# Minibinder design against UreF

The target is urease accessory protein UreF from Alkalilimnicola ehrlichii.

Target sequence: MSTETNPGLAQRRLWQLISPTLPIGAYSYSAGLEYAVEAGWLRNADAVADWLQGQLHHALAPVDIPALARLHAAWQSDDAVAVHYWSQWLRACRETKELREEDRHVGQALARLLRDLDLPEAAPWVDDPIAGWPTLYALAVARWAIPLETAAEAYLWAWCENQVSAAIKLVPLGQTAGQRLLLEMAEPVGEAARQGLALEDEEMGGGLPGVALASSLHETQYSRLFRS

Starting binder: MSERFLEAVIKMSKWQLQILIAYYERLQRELAALEAQAGSGSGEIQRQIRETKEELEFTAFLIAGYRKWIVRLKAELAEVRRRNGRPN

Folding the sequences together gives this model.
């Protein structure tokens, strides 16, 4: 039986892909959280919940999720030009060098794993400076026949888990408070995924200054800031 | 966008603005340290200087953009509050 006729297999591969034990690094999204804790903005669970909802609606739903959809479609059609385009677009949307390097590090680590798990399309990305988590995640989603809506929800869930794990250590929070946060984020995660998947190209970025600037720089092939 | 959603986005945008300001200040310190080493004539040091200057310029554009974005969001929130606070 092929993987196309076993939706339970696709689901278990998704569970593996988003597992906190995946050897790709636990710190891919923690830099902004660290600054927020140091600034005294995140002193309790309620403040962390505000942070999570803000990031879901401000950065991930209007940026990562619609780009994930485009990357997924590009992988499905073997359109290497489109994969490269959206990868560069996303890298340009990462507003500090630390965010760009964290995304690249995690993306290259995932590329190594996927190559070793017999996805040969990952091999060129192992050392590619524009590699990022969403690009290689989309490859796995496409090749493992994971439904896109489910994968988008899982993408945001994995991000929330990473943020809560960091908050437990940094704020700090109790373990039960962390679990309560995740319970509370389940519905917002689904809403953010659906909203992001519904965006047209013109709506991507939701008016964010970094996205507007990155799109302008990318269109003029003004990419020197994003070369490694 | 609902009133609660706009409030959340404004709060997050203000947080991101402060993160970018702190980043800009750190880049200034990094540039000063690199320029103190520039007497060596090292190609690697000169490359890092150029890259840091480019990052400073990019970050300055983002900061200016976020300030304008927050002004727009506050205006939108005020409009939503006017509509929600009006009697029939």
């Amino acid at each position: 039986m092929s993987t196309e006729t076993n939706p339970g297999l696709a689901q278990r591969r998704l569970w593996q892909l988003i597992s906190p034990t995946l050897p790709i690094g636990a710190y891919s999204y923690s830099a902004g959280l660290e600054y927020a804790v140091e600034a005294g903005w995140l002193r309790n669970a309620d403040a962390v919940a505000d942070w999570l909802q803000g990031q879901l609606h401000h950065a991930l739903a209007p940026v990562d999720i619609p780009a994930l959809a485009r990357l997924h479609a590009a992988w499905q059609s073997d359109d290497a030009v489109a994969v490269h385009y959206w990868s560069q677009w996303l890298r340009a949307c990462r507003e500090t060098k630390e965010l760009r390097e964290e995304d690249r590090h995690v993306g290259q680590a995932l590329a190594r794993l996927l190559r070793d798990l017999d996805l040969p399309e990952a091999a060129p990305w192992v050392d590619d400076p524009i590699a990022g988590w969403p690009t290689l995640y989309a490859l796995a989603v496409a090749r493992w026949a994971i439904p896109l809506e489910t994968a988008a929800e899982a993408y945001l869930w994995a991000w929330c888990e990473n943020q809560v794990s960091a908050a437990i250590k940094l704020v700090p929070l109790g373990q039960t408070a962390g679990q309560r946060l995740l319970l509370e984020m389940a519905e917002p995660v689904g809403e953010a995924a659906r909203q992001g998947l519904a965006l047209e190209d013109e709506e991507m970025g939701g008016g964010l200054p970094g996205v507007a600037l990155a799109s302008s720089l990318h269109e003029t092939q003004y990419s020197r800031l994003f070369r490694s | 966008m609902s009133e609660r959603f706009l409030e959340a986005v404004i709060k997050m945008s203000k947080w991101q603005l402060q993160i970018l300001i702190a980043y800009y200040e750190r880049l200034q310190r990094e540039l000063a340290a690199l320029e103190a080493q520039a007497g060596s004539g090292s190609g690697e040091i000169q490359r890092q200087i150029r890259e840091t200057k480019e990052e400073l310029e990019f970050t300055a554009f983002l900061i200016a953009g976020y300030r304008k974005w927050i002004v727009r969001l506050k205006a939108e929130l005020a409009e939503v509050r006017r509509r929600n606070g009006r009697p029939n």

All structures and outcomes here are computed predictions, and none has been measured.

## Polar edges of the interface

The first design, I19D/R26K, is predicted to be severely damaging. In the starting binder, I19 rests against target Y35 and W41, while R26 pairs with target E98. The mutant cannot be placed reliably on UreF. Since K26 keeps its charge, forcing aspartate against aromatic rings is the likelier cause, though the mutations are not tested separately.

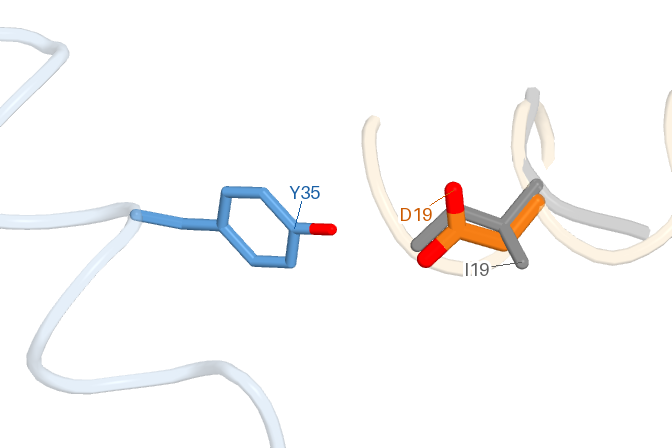
I19D beside target Y35, with the old binder superimposed on the new pose, the old side chain gray, the new one orange and target residues blue. These views use one predicted model apiece and draw its polar contacts as dashes; the text counts only contacts that most of the models share.

E54Y sharply reduces predicted binding and also leaves the binder's placement uncertain. Binder E54 forms a salt bridge with target R224 and touches target L225. Tyrosine cannot supply that negative charge, which may explain the loss. The starting binder remains the parent sequence.

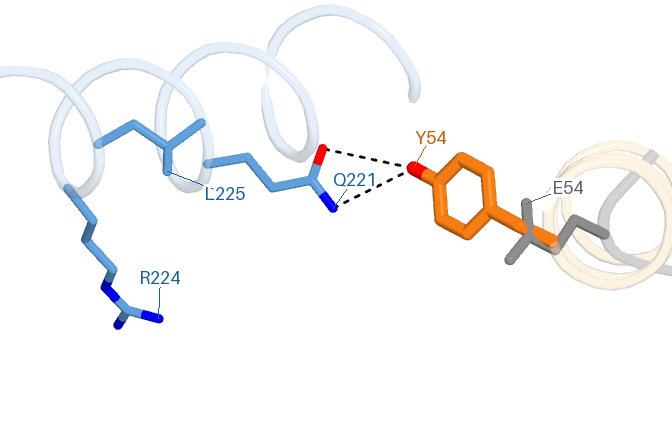
E54Y with target Q221, R224 and L225.

## Helix 1 against target W51 and H58

M12F is computed to be strongly favorable and is carried forward. Methionine touches target W51, G54, Q55 and H58; phenylalanine exchanges the W51 contact for A59. Binder Q16 also switches its hydrogen bond from target E95 to Q55. A rigid, flat ring plausibly fits the shallow helical surface around target G54 better than a flexible chain does.

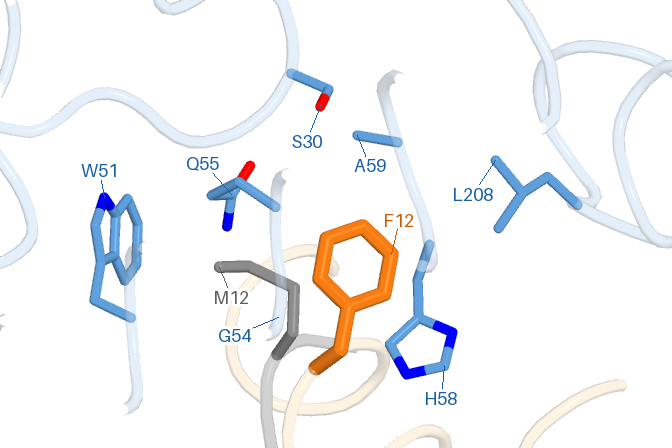
M12F with target W51, G54, Q55, H58 and A59.

With F12N/W15R, predicted binding falls far below that of the new parent sequence. Binder N12 still reaches target G54 and H58 but loses Q55 and A59. Binder R15 stays against target W41 and W51, as tryptophan does, and forms a salt bridge with D50. That charge pair apparently cannot make up for the removal of both aromatic side chains.

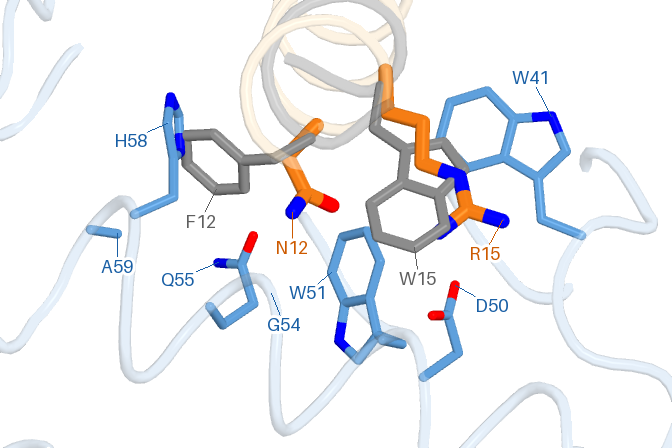
F12N/W15R with target W41, D50, W51 and H58.

## Helix 2 and the surface around target P209

V9F/G65A/W69E is predicted to be tolerated, without a gain, and is not kept. Binder F9 retains target H58 and adds L208, and A65 meets target P209 and L213 where glycine only grazes P209. Binder E69 keeps target P209 but loses G207. Small gains and losses may cancel.

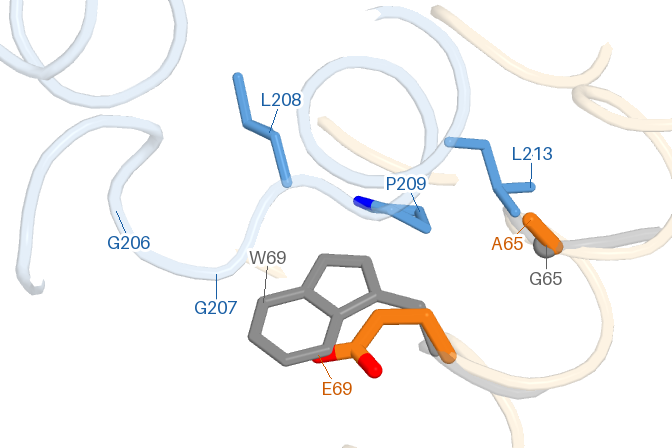
W69E and G65A with target G207, L208, P209 and L213.

W15L/E55D/W69Y is computed to be highly unfavorable. Binder L15 keeps target W41 and W51 but trades D50 for A36, and the shorter D55 loses the salt bridge to target R100. Binder Y23 and E30 also lose their polar bonds to target K97. These losses seem to outweigh a new hydrogen bond from Y69 to the backbone of target G206, although no single mutation can be blamed.

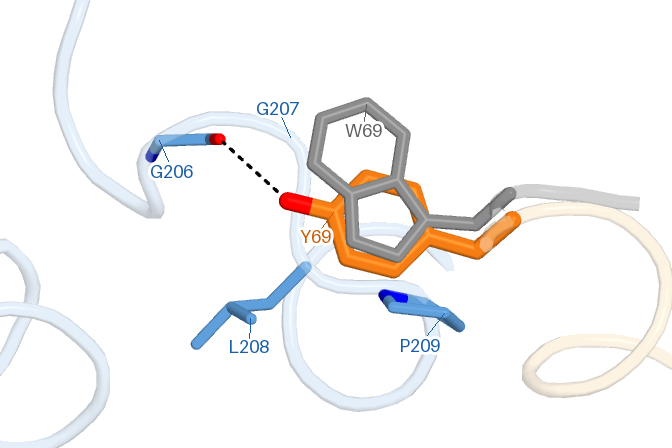
W69Y beside target G206 through P209.

Predicted binding is also greatly reduced by Q16N/Y66I/W69Y, for which no dependable complex emerges. In the parent sequence, Q16 hydrogen bonds to target Q55, Y66 does so to target E95, and both Y66 and W69 lie against target P209. Asparagine has less reach and isoleucine has no hydroxyl, so both bonds may be lost; W69Y could contribute too.

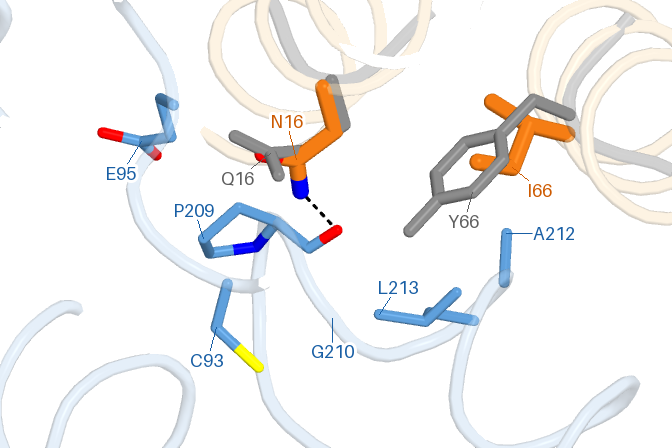
Q16N and Y66I near target E95, P209 and L213, with the old binder superimposed on the new pose.

## Both helices around the target's E95 loop

F58R leaves predicted binding essentially unchanged and is not adopted. Phenylalanine only brushes target A92, E95 and R100, whereas arginine hydrogen bonds to the backbone of target A92 and R94. Repulsion from nearby target R100, and loss of the salt bridge between binder E30 and target K97, may offset those bonds.

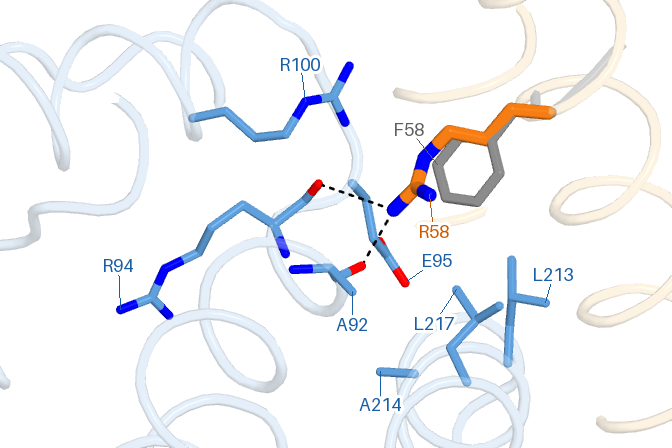
F58R with target A92, R94, E95 and R100.

F12R/Q16W/F61L is predicted to be very damaging. Binder R12 hydrogen bonds to target Q55 but gives up G54, H58 and A59. Binder W16 loses glutamine's bond to target Q55 and lies against E95 and L99, while L61 preserves the contact with target L213. The binder shifts and its K11 separates from target D50, suggesting that helix 1 no longer seats well.

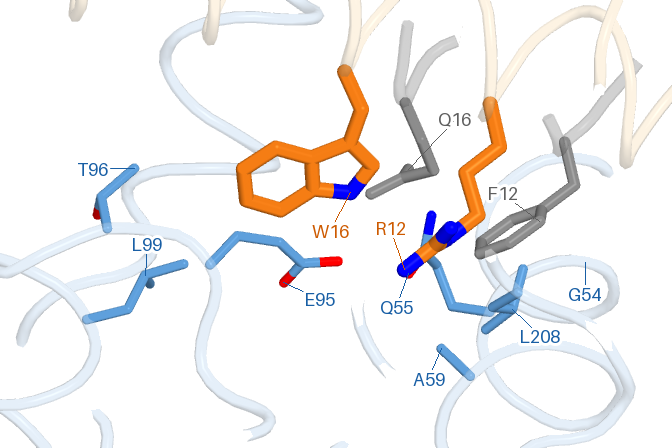
F12R and Q16W with target Q55, A59, E95 and L99.

M1R/F58R is predicted to be slightly advantageous and becomes the parent sequence. Binder R58 again replaces phenylalanine's glancing contacts with backbone hydrogen bonds to target A92 and R94. Neither methionine nor arginine at position 1 engages UreF consistently. Because F58R alone is neutral, the contacts do not explain this small gain.

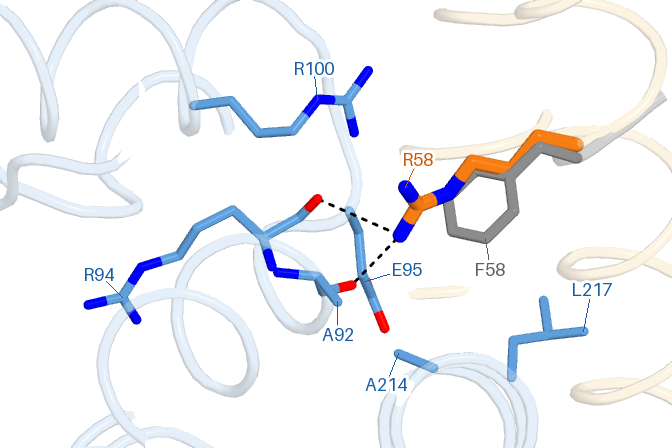
F58R near target A92, R94, R100 and L217.

## The flanks at target H58 and Y35

Predicted binding is about unchanged with F5Y/A8S/V9K, so the parent sequence stays. Binder Y5 touches target H58 as phenylalanine does, and S8 turns a marginal contact with that histidine into a hydrogen bond. Binder K9 keeps valine's packing there, bonds to H58 through its own backbone, and also bonds to the backbone of target G206. The added bonds may do little more than replace bonds to water.

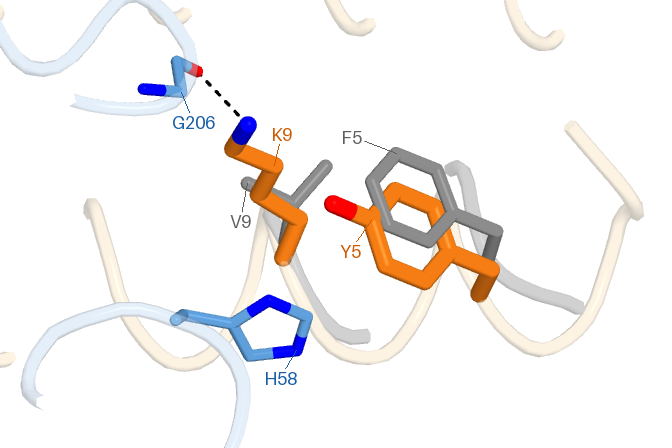
V9K and F5Y with target H58 and G206.

A8L/Y23V is computed to be unfavorable. Binder L8 reaches target D50, Q53 and G54, beyond alanine's range, but neighboring F12 loses target A59 and L208. Binder V23 scarcely reaches target T96, whereas tyrosine covers T96 and K97 and hydrogen bonds to the K97 backbone. Removing that tyrosine, crowding F12, or both could be responsible.

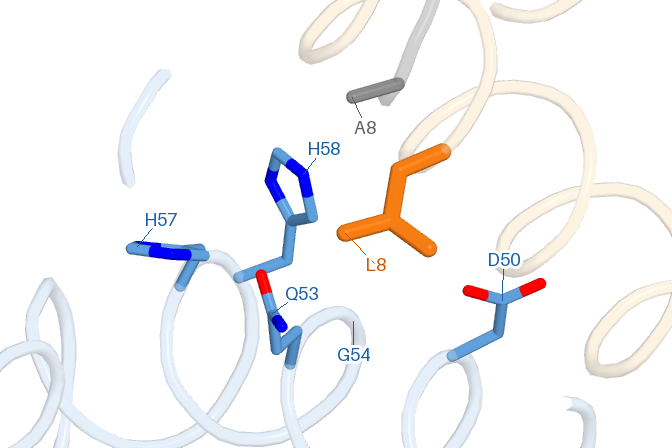
A8L with target D50, Q53, G54 and H58.

V9K/W69L/V80A slightly improves predicted binding, and all three mutations are retained. Binder K9 stays against target H58 and adds the backbone hydrogen bond to target G206. Binder L69 touches only target L208, where tryptophan spans G207 through P209, and position 80 has no lasting contact before or after. The new bond may help, but V9K also appears in a neutral design, so the source of the gain is uncertain.

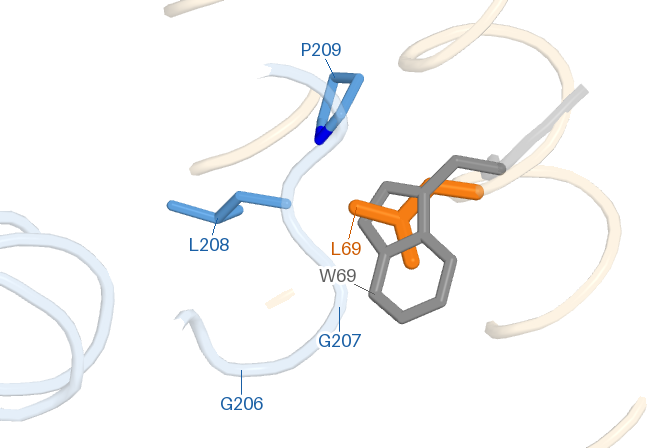
W69L beside target G206 through P209.

I19Y is predicted to be tolerated but brings no advantage and is left out. Isoleucine contacts target Y35, W41 and W51; tyrosine keeps Y35 and exchanges the tryptophans for T96. Binder F12 regains target G54, while Q16 loses its bond to target Q55. The site seems to accommodate a larger ring by redistributing contacts.

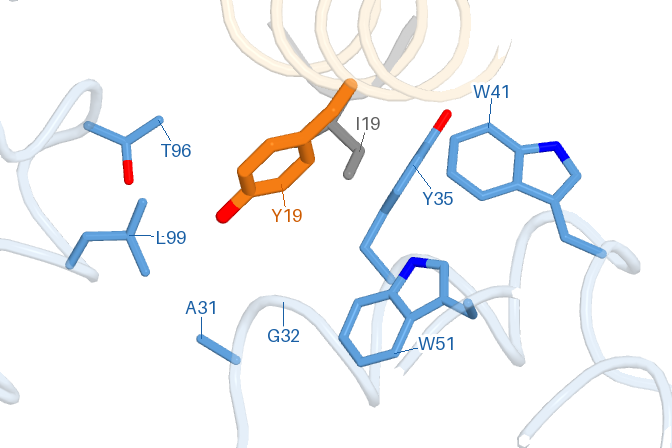
I19Y with target Y35, W41, W51 and T96.

## The whole interface

The best design carries M1R/V9K/M12F/F58R/W69L/V80A. Its interface is confidently modelled, and predicted binding is greatly improved over the start, with M12F the only large step.

Final sequence: RSERFLEAKIKFSKWQLQILIAYYERLQRELAALEAQAGSGSGEIQRQIRETKEELERTAFLIAGYRKLIVRLKAELAEARRRNGRPN

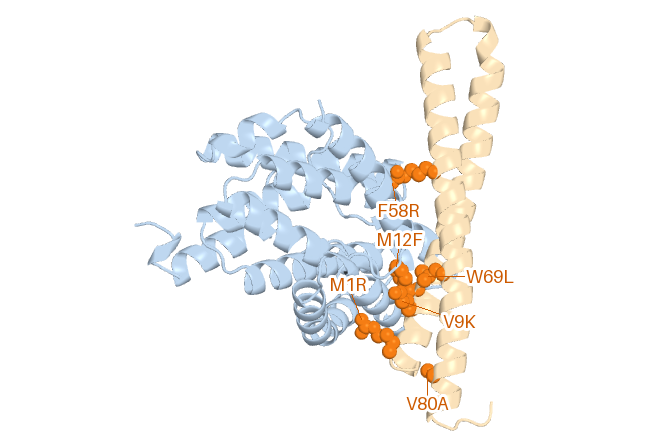
The final complex, with UreF pale blue, the binder pale orange and side chains that differ from the start as orange spheres.

The predictions favor a hydrophobic, largely aromatic center on binder helix 1. The clearest preference is phenylalanine at position 12, against target Q55, H58 and A59. Beside it, binder W15 covers target W41 and W51, and position 19 accepts isoleucine or tyrosine against target Y35. On helix 2, F61, L62, Y66 and L69 cover target L208, P209 and L213, although position 69 need not be aromatic.

Around this center, the favored designs keep polar side chains with enough reach: binder Q16 to target Q55, Y23 to the target K97 backbone, E55 to target R100 and Y66 to target E95. Support for these, and for W15, comes from combined mutations. Binder positions 9 and 58 accept either hydrophobic or basic residues.

The predictions argue against designs that put charged or small polar residues at binder positions 12, 15 or 19, or shorten the surrounding polar side chains. They also favor glutamate over tyrosine at binder position 54, even though its salt bridge is absent from the final model. Extra hydrogen bonds at the edges bring little predicted gain, so the aromatic packing is the first thing to preserve.